# Swapping residues in an antibody against YgiN

The target was YgiN, a quinol monooxygenase from Sphingobium. Its binding site combined a largely helical stretch, from Arg61 to Lys81, with the strand residues Leu3, Ile5 and Val90 to Thr92 and the loop residue Thr88.

Target sequence: MMLTILVTMTVKAEDADEFEAALNALIPLLRKTEPETLRFDCYRVARQDGVYRLLEAYTSREALDFHINNPATEAQRATFKRLLSGPTEVLTLTPLGGK

Starting antibody Fv: VH: EVKLLESGGGLVQPGGSQKLSCAASGFDFSQFWMSWVRQAPGKGLEWIGEIGAGNSLKNYTPSLKDKFIISRDNAKNTLYLQMSKVRSEDTALYYCARNYLMYLDYWGQGTTLTVSS VL: DIVMTQAAFSNPVTLGTSASISCRSSKSLLENNAYSYFYWYLQKPGQSPQLLIYQDSKRASGVPDRFSSSGSGTDFTLRISRVEAEDVGVYYCAQRIFDVVTFGGGTKLEIK

A model of the two together, with the target as the first chain:
């Protein structure tokens, strides 16, 4: 079953550059190694320095589980963990359509 | 066939240090996350933590984070657990386990650490 | 701090009848939290633990279909239909929330 999630990650403002560098390094690795990750759209939240939202879609729960365990992106995910200033928030979404 | 064999247990003095090993075979060790779990005599299972396949991401039970260090050597197909400042409550059977994604699908036989009183 | 609560012993069962083992978590598996996981493990006498159930209700490879799991939120039940002598052991529930796994205290299945 297809899975769509909205992830919120928060880092300290002084760590934003390092976080974004790791995110930018991770994205092309996803394209190479994760054909079952259908969407991985990353955003800064306006006027909230260090707050990011990621819209993610996977073909299945197993595809999300692989994304979390992917050796190719492990170094970047380790950087995220070190920089997070609070817990990651995750919402499961039901798509309603789009243009 | 997947095999996991722990070693390095034995008797340790309180306040001492010990390093446990887990030899892995029958699968591509470098592609799998690995976990350590312990079981005190007559007690239940306690998850210690896990280490990523790429040796760069580690997660621990928060109360154990400063006591244990998980590491691995992918060239030797070996998982490690380093313990420091051991206490009597660290007496337990220590298992290594393979993570199949989010699940512990194969477990070793365990190695016993005994901390003298 | 997550606490997974299980009774230490099941009600004793007669071979060939059904058994149920309950588990309660102090933290709910939220519907919108894709990073939340629930499991059952079995430890037979003198053996290492083995995975029985993952992802709420999926049976691990080689686990007979007489094992099933149900429940949601904080309350989960493992059912064993047609209990066999080889089912004796301690059953552990476990929960993963993001990057931390917590086991229950274990429930020993007893046969009359």
């Amino acid at each position: 079953m297809m899975l769509t999630i909205l992830v919120t990650m928060t880092v300290k403002a002084e760590d934003a550059d390092e976080f974004e560098a790791a995110l930018n390094a991770l994205i092309p690795l996803l394209r190479k190694t994760e054909p079952e990750t259908l969407r991985f759209d990353c955003y800064r939240v306006a006027r909230q320095d260090g707050v990011y939202r990621l819209l993610e879609a996977y073909t299945s729960r197993e595809a999300l589980d692989f994304h979390i365990n992917n050796p190719a992106t492990e170094a970047q995910r380790a950087t995220f963990k070190r920089l997070l200033s609070g817990p990651t928030e995750v919402l499961t979404l039901t798509p309603l359509g789009g243009k | 066939e997947v095999k996991l064999l722990e070693s390095g247990g034995g008797l340790v003095q309180p306040g001492g240090s010990q390093k446990l090993s887990c030899a892995a075979s029958g699968f591509d060790f470098s592609q799998f996350w690995m976990s350590w779990v312990r079981q005190a005599p007559g007690k239940g299972l306690e998850w210690i933590g896990e280490i990523g396949a790429g040796n760069s991401l580690k997660n621990y039970t928060p109360s154990l984070k400063d006591k244990f260090i998980i590491s691995r050597d992918n060239a030797k197909n070996t998982l490690y657990l380093q313990m420091s400042k051991v206490r009597s409550e660290d007496t337990a059977l220590y298992y290594c386990a393979r993570n199949y994604l989010m699940y512990l699908d194969y477990w070793g036989q365990g190695t016993t650490l005994t901390v003298s009183s | 701090d997550i606490v997974m609560t299980q009774a230490a012993f099941s009600n004793p069962v007669t071979l060939g009848t059904s058994a149920s083992i309950s588990c309660r978590s102090s933290k709910s598996l939220l519907e919108n939290n894709a990073y939340s996981y629930f499991y059952w493990y079995l430890q037979k006498p003198g053996q290492s633990p083995q995975l029985l159930i993952y992802q709420d209700s999926k049976r691990a490879s080689g686990v007979p279909d007489r094992f099933s799991s149900s429940g949601s939120g904080t309350d989960f039940t493992l059912r064993i239909s047609r209990v066999e002598a080889e089912d004796v052991g301690v059953y552990y529930c476990a929960q993963r929330i993001f990057d931390v796994v917590t086991f229950g205290g274990g429930t020993k299945l007893e046969i009359k």

All structures and changes in binding came from computation, not experiment. Heavy- and light-chain residues carry the prefixes H: and L:, target residues carry none, and numbering runs sequentially along each chain.

At the start, CDR-H2 gathered around Glu74 and reached Lys81, while CDR-H3 lay against Asp65, Phe66 and Ile68. The light chain spanned Arg61, Asp65 and the strand around Val90. Each set of swaps was made on the best sequence so far, called the working design, and compared with it.

## The CDR-L1 and CDR-H2 loops

The first design, L:Ser36Trp, replaced a CDR-L1 serine that only grazed Arg61. The result was a large predicted loss. The antibody shifted on the target, the tryptophan found no stable partner, and L:Gln55 came away from Arg61. The bulky ring may have been hard to accommodate in this version of the antibody.

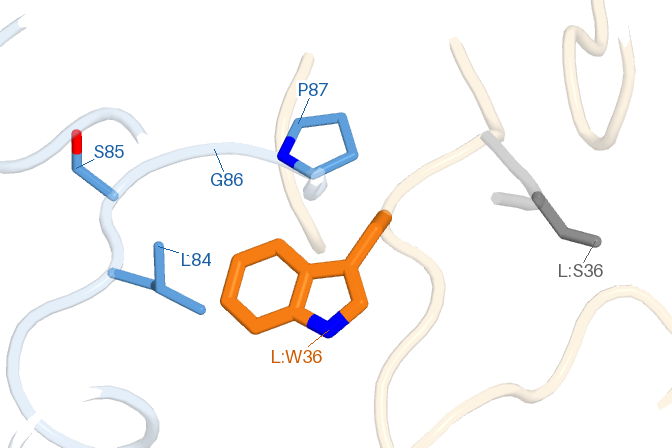
L:Ser36Trp with the old binder laid onto the new pose, showing the old side chain in gray, the new one in orange and target residues Leu84 to Pro87 in blue. Each close-up shows one of several predicted models, with close polar atoms joined by dashes; the text goes by what most predictions agree on, which may be fewer bonds.

H:Gly52Asp added a side chain where glycine had made only faint contact with Glu74. This brought a large predicted loss, and the complex could not be modelled with confidence. Crowding is a plausible cause, as is repulsion between the two carboxylates.

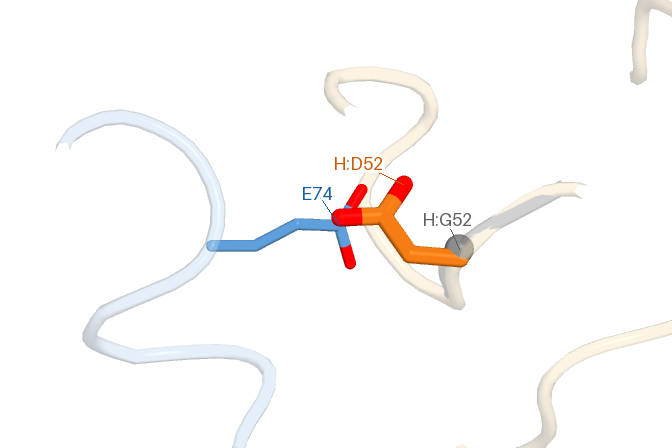
H:Gly52Asp beside Glu74, with the variant laid onto the earlier pose.

L:Asn32Arg altered a residue that hydrogen-bonded to Thr92 through its backbone. Predicted binding was essentially unchanged, so the swap was not kept. Arginine made the same bonds, although H:Met102 lost touch with Ile68. A contact made by the main chain can often survive a very different side chain.

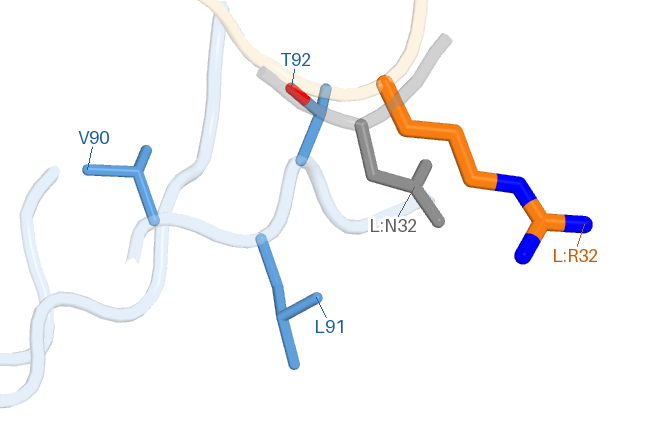
L:Asn32Arg next to Val90, Leu91 and Thr92.

In H:Leu57Met, the original leucine lay against Glu74, Ala78 and Lys81 and offered Glu74 a backbone hydrogen bond. The prediction was neutral. Methionine preserved all of this and also reached Arg77, suggesting that either hydrophobic side chain could cover this face of the helix. The starting sequence remained the working design.

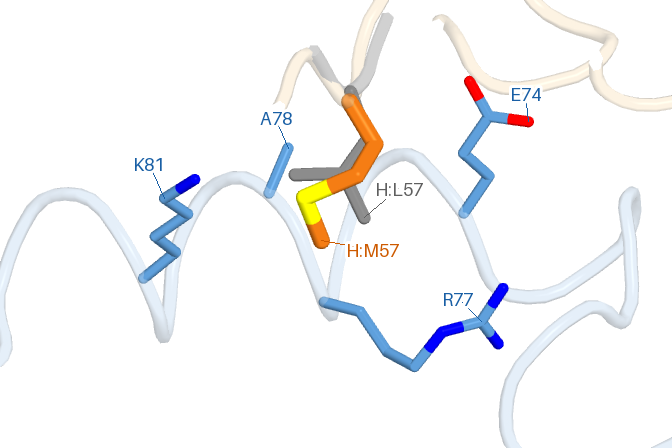
H:Leu57Met against Glu74, Arg77, Ala78 and Lys81.

## Around Glu74

H:Gly54Ser/H:Ser56Asp/L:Ala34Thr changed two residues hydrogen-bonded to Glu74 and an alanine whose backbone bonded to Arg61. Together they gave neither a predicted gain nor a loss, and were set aside. H:Ser54 added a side-chain bond to Glu74, and L:Thr34 picked up Ile5 and Val90. However, H:Asp56 gave up the serine's bonds, H:Asn55 and H:Leu57 lost their backbone bonds to Glu74, and H:Met102 left Ile68. Favorable and unfavorable effects may have cancelled.

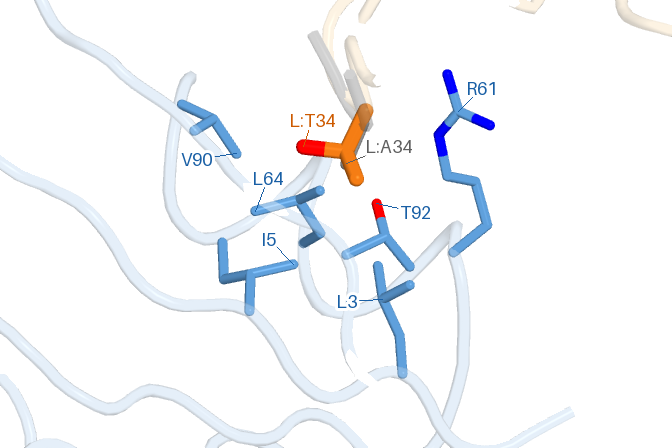
L:Ala34Thr among Leu3, Ile5, Arg61, Leu64, Val90 and Thr92.

H:Gly52Asn/H:Asn55Leu/H:Ser56Arg replaced the glycine at the edge of Glu74 and two of that glutamate's hydrogen-bond partners. A large predicted loss followed, with no reliable placement of the antibody. No single swap could be blamed, but both designs that enlarged H:Gly52 fared badly, which hints that this position has little room even for an uncharged side chain.

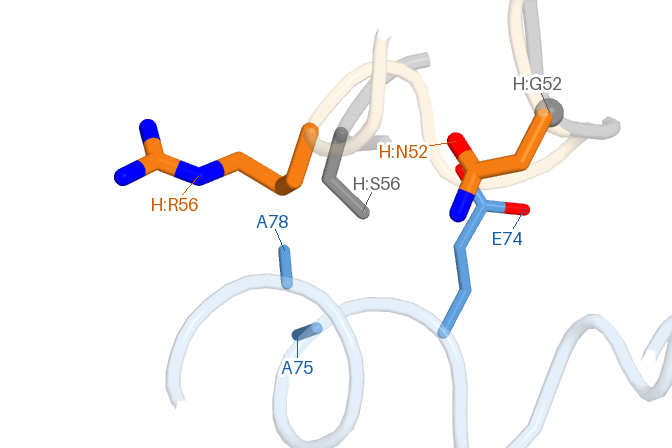
H:Ser56Arg and H:Gly52Asn near Glu74, Ala75 and Ala78, with the variant laid onto the earlier pose.

H:Gly54Thr changed a glycine that had reached Glu74 through its backbone alone. It produced a predicted gain and became the working design. Threonine kept the backbone bond, added another from its hydroxyl and rested against the glutamate. H:Asn55 and H:Ser56 lost their bonds to Glu74, so one well-placed side chain offering both a donor and a packing surface apparently outweighed them.

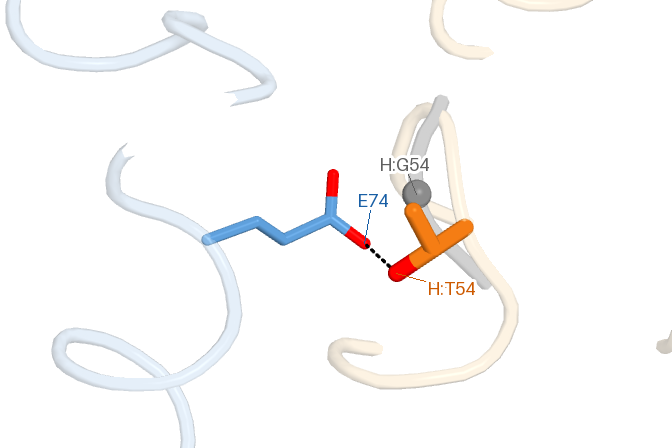
H:Gly54Thr beside Glu74.

## The light chain, from Arg61 to Val90

L:Ala34Glu placed an acid at the position whose backbone bonded to Arg61. The outcome was a predicted loss. Yet glutamate kept that bond, formed a salt bridge with Arg61 and contacted Leu3, Ile5 and Leu64. L:Ser36 also gained a backbone bond to Arg61, while L:Gln55 lost its packing there. Partly burying a charge among hydrophobic residues may have cost more than the salt bridge returned.

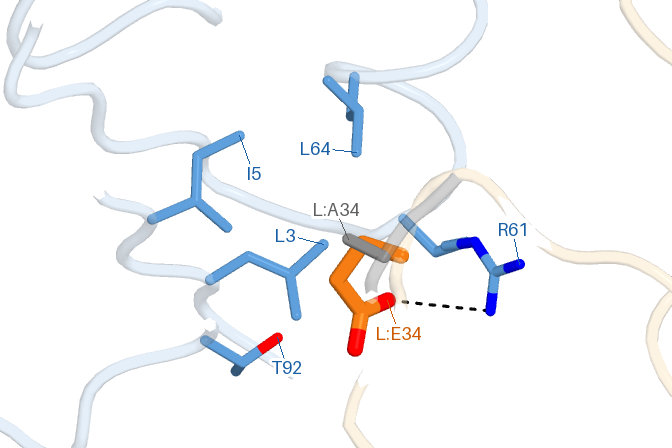
L:Ala34Glu with Leu3, Ile5, Arg61, Leu64 and Thr92.

L:Tyr35Trp/L:Tyr37Phe/L:Phe98Lys altered three aromatic residues. L:Tyr35 had covered Ile68 and Val90, L:Tyr37 had packed against and hydrogen-bonded to Arg61 and Asp65, and L:Phe98 had covered Thr88 and Val90. The predicted loss was large, and no dependable pose emerged. The larger ring, the missing hydroxyl and the new charge near Val90 could each have contributed.

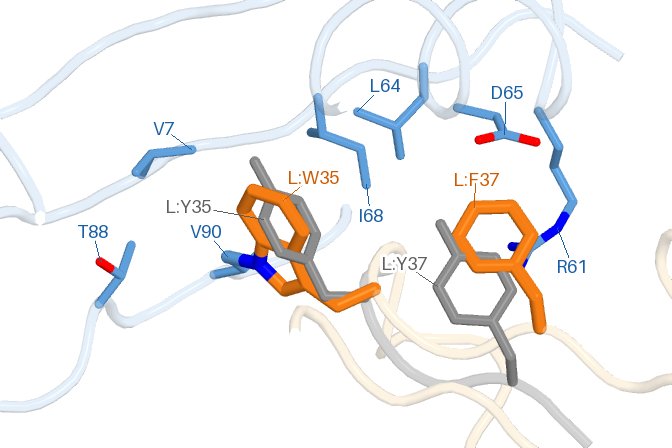
L:Tyr35Trp and L:Tyr37Phe near Arg61, Leu64, Asp65, Ile68, Thr88 and Val90.

H:Leu57Thr/L:Tyr35Val shortened the side chains covering Glu74, Ala78 and Lys81 on one side of the site, and Ile68 and Val90 on the other. The pair gave a large predicted loss. Threonine made only a backbone bond to Glu74, valine merely brushed its neighbors, and H:Lys58 lost its backbone bond to Lys81. New hydrogen bonds from H:Ser56 to Glu74 and L:Gln55 to Glu62 apparently could not make up for the lost packing.

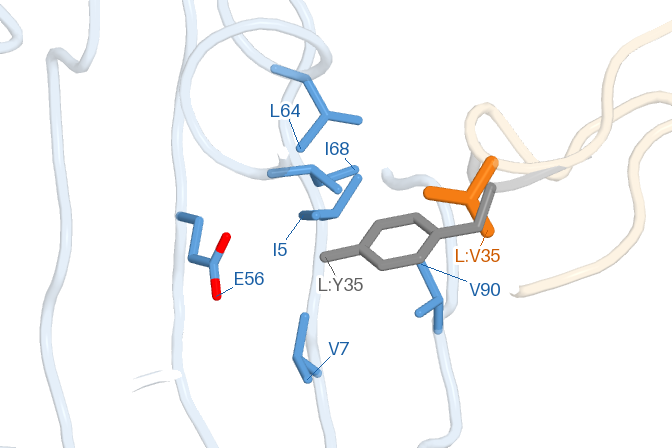
L:Tyr35Val near Ile5, Leu64, Ile68 and Val90.

L:Glu31Tyr/L:Asn33Arg replaced a glutamate with no lasting target contact and an asparagine that skimmed Val90 and Thr92. This too led to a large predicted loss, with the binding mode left uncertain. Such sparse contacts do not explain the result, though the bulkier residues might have disturbed the shape of CDR-L1.

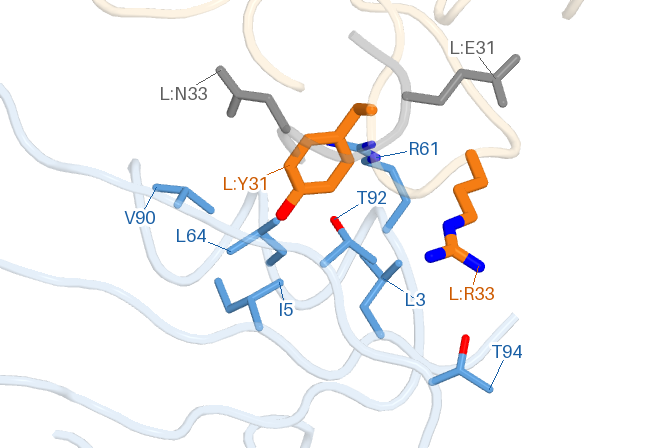
L:Glu31Tyr and L:Asn33Arg near Leu3, Ile5, Val90 and Thr92, with the variant laid onto the earlier pose.

L:Leu29Ile exchanged a leucine that had no steady partner on the target for its isomer. Predicted binding held level, as might be expected when neither residue engaged the target. Across the interface, H:Ser56 regained a bond to Glu74 while H:Thr54 stopped packing against it. The working design still carried only H:Gly54Thr.

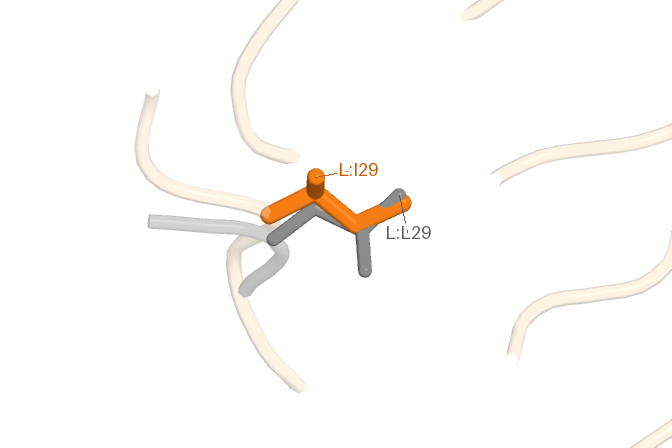
L:Leu29Ile, with no target residue close enough to be drawn.

## Along the target's helical stretch

H:Asn55Gly/L:Ser36Trp changed an asparagine that by then only grazed Glu74 and a serine with no stable contact. The combination delivered a predicted gain, and both swaps entered the working design. H:Gly55, H:Ser56 and H:Leu57 all formed backbone bonds to Glu74, and H:Thr54 extended to Pro71, while the tryptophan only brushed Arg61.

Glycine can adopt backbone angles that are difficult for other residues, and may have let the loop close around the glutamate. Neither swap was tested alone in this background, however, so the credit remained shared. The earlier predicted loss with L:Ser36Trp showed that a swap's fate can depend on the changes accompanying it.

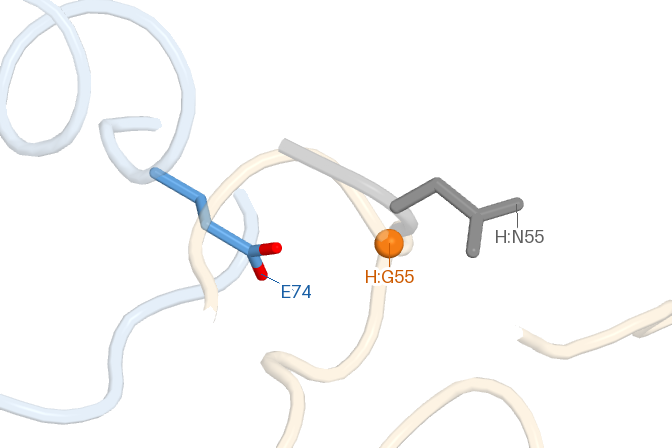
H:Asn55Gly beside Glu74.

H:Gly55Tyr/L:Tyr35Arg/L:Tyr37Asn replaced that new glycine, bonded to Glu74, along with the tyrosine over Ile68 and Val90 and the tyrosine holding Asp65. The calculation returned a large predicted loss and no trustworthy complex. Restricting the CDR-H2 turn, bringing a charge to a hydrophobic patch and removing the ring beside Asp65 were all plausible causes.

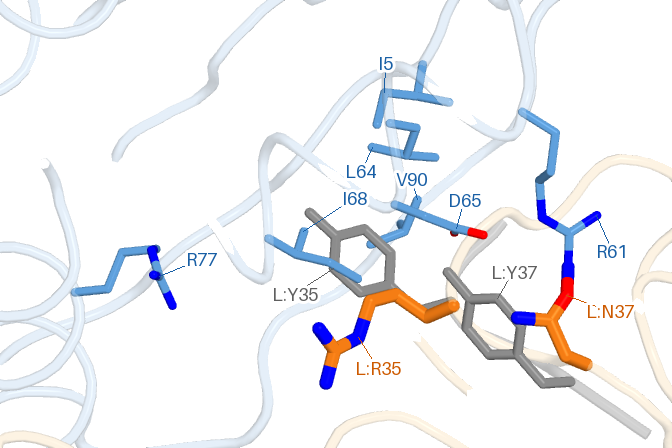
L:Tyr35Arg and L:Tyr37Asn near Arg61, Leu64, Asp65, Ile68 and Val90.

H:Leu57Ile/H:Met102Arg/H:Tyr103Ser involved the leucine spanning Glu74, Arg77, Ala78 and Lys81, a methionine lying on Asp65 and Ile68, and a tyrosine hydrogen-bonded to Asp65. A predicted gain resulted, and all three were carried forward.

Isoleucine kept most of the packing but gave up Lys81 and the backbone bond to Glu74. Arginine retained methionine's contacts and added a hydrogen bond to Asn69, while serine made no lasting contact. Elsewhere, L:Gln55 bonded to Asp65, H:Leu101 reached Glu62, and the backbone of L:Trp36 bonded to Arg61. Arginine's long stem and positive tip may suit this partly hydrophobic, partly acidic surface, although its contribution was not isolated.

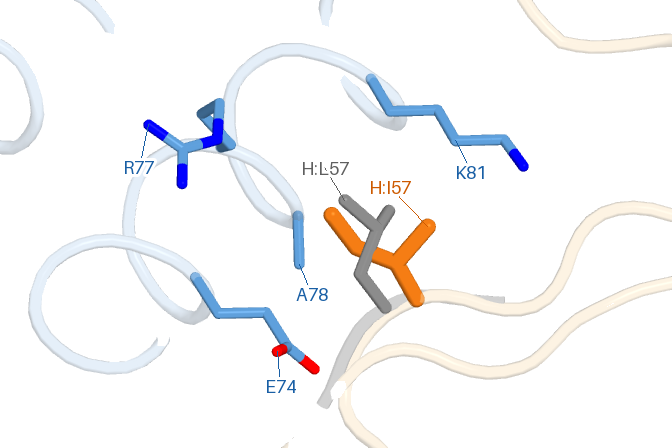
H:Leu57Ile against Glu74, Arg77, Ala78 and Lys81.

H:Thr54Ser/H:Ile57Val/H:Asn59Leu changed the threonine on Pro71 and Glu74, the isoleucine on Glu74, Arg77 and Ala78, and an asparagine hydrogen-bonded to Lys81. It incurred a large predicted loss. Serine kept the hydrogen bonds to Glu74 but none of the packing, valine gained a backbone bond to Glu74 but fell short of Arg77, and leucine touched Lys81 without bonding to it. Trimming two side chains and removing a polar partner probably loosened the fit together.

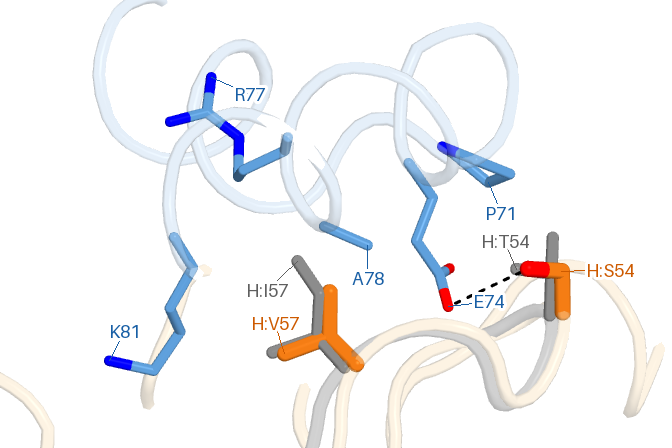
H:Ile57Val and H:Thr54Ser near Pro71, Glu74, Arg77, Ala78 and Lys81.

## What the YgiN surface asks of a binder

The best design carried H:Gly54Thr/H:Asn55Gly/H:Leu57Ile/H:Met102Arg/H:Tyr103Ser/L:Ser36Trp. It showed a large predicted gain over the start, and its interface was modelled with confidence.

Final antibody Fv: VH: EVKLLESGGGLVQPGGSQKLSCAASGFDFSQFWMSWVRQAPGKGLEWIGEIGATGSIKNYTPSLKDKFIISRDNAKNTLYLQMSKVRSEDTALYYCARNYLRSLDYWGQGTTLTVSS VL: DIVMTQAAFSNPVTLGTSASISCRSSKSLLENNAYWYFYWYLQKPGQSPQLLIYQDSKRASGVPDRFSSSGSGTDFTLRISRVEAEDVGVYYCAQRIFDVVTFGGGTKLEIK

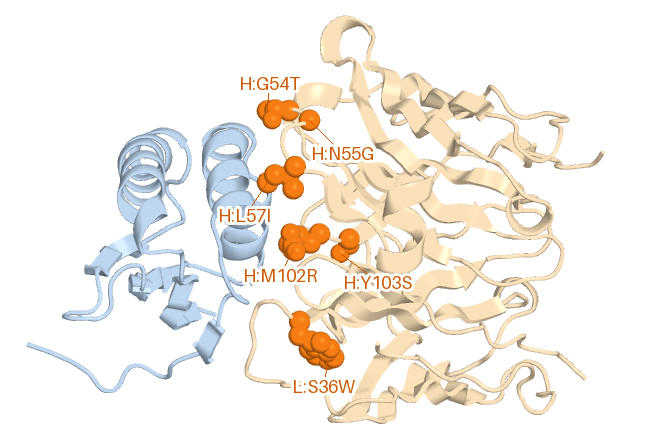
The final complex, with the target in pale blue, the binder in pale orange and side chains that differ from the start as orange spheres.

At Glu74, the predictions favored a loop of backbone donors, with H:Gly52 left small and H:Thr54 supplying both a hydroxyl and packing. That threonine was the only swap to give a predicted gain alone, while H:Gly55 was favored as part of a pair. Position H:57 suited a sizeable hydrophobic residue such as leucine, methionine or isoleucine, and H:Asn59 provided a polar partner for Lys81.

Around Asp65, Ile68 and Asn69, the favored design combined H:Trp33 and H:Leu101 with the long, cationic H:Arg102. On the light chain, it kept L:Tyr35 and L:Phe98 over the Val90 patch and L:Tyr37 against Arg61 and Asp65, although these aromatics were only ever swapped in combinations. L:Asn32 held Thr92 through its backbone and tolerated arginine.

The predictions argued against enlarging H:Gly52, placing an acid at L:34 beside Leu3 and Ile5, and combining swaps that strip away aromatic or aliphatic packing. They favored hydrogen bonds supported by close packing, and an added salt bridge was not enough to secure a gain.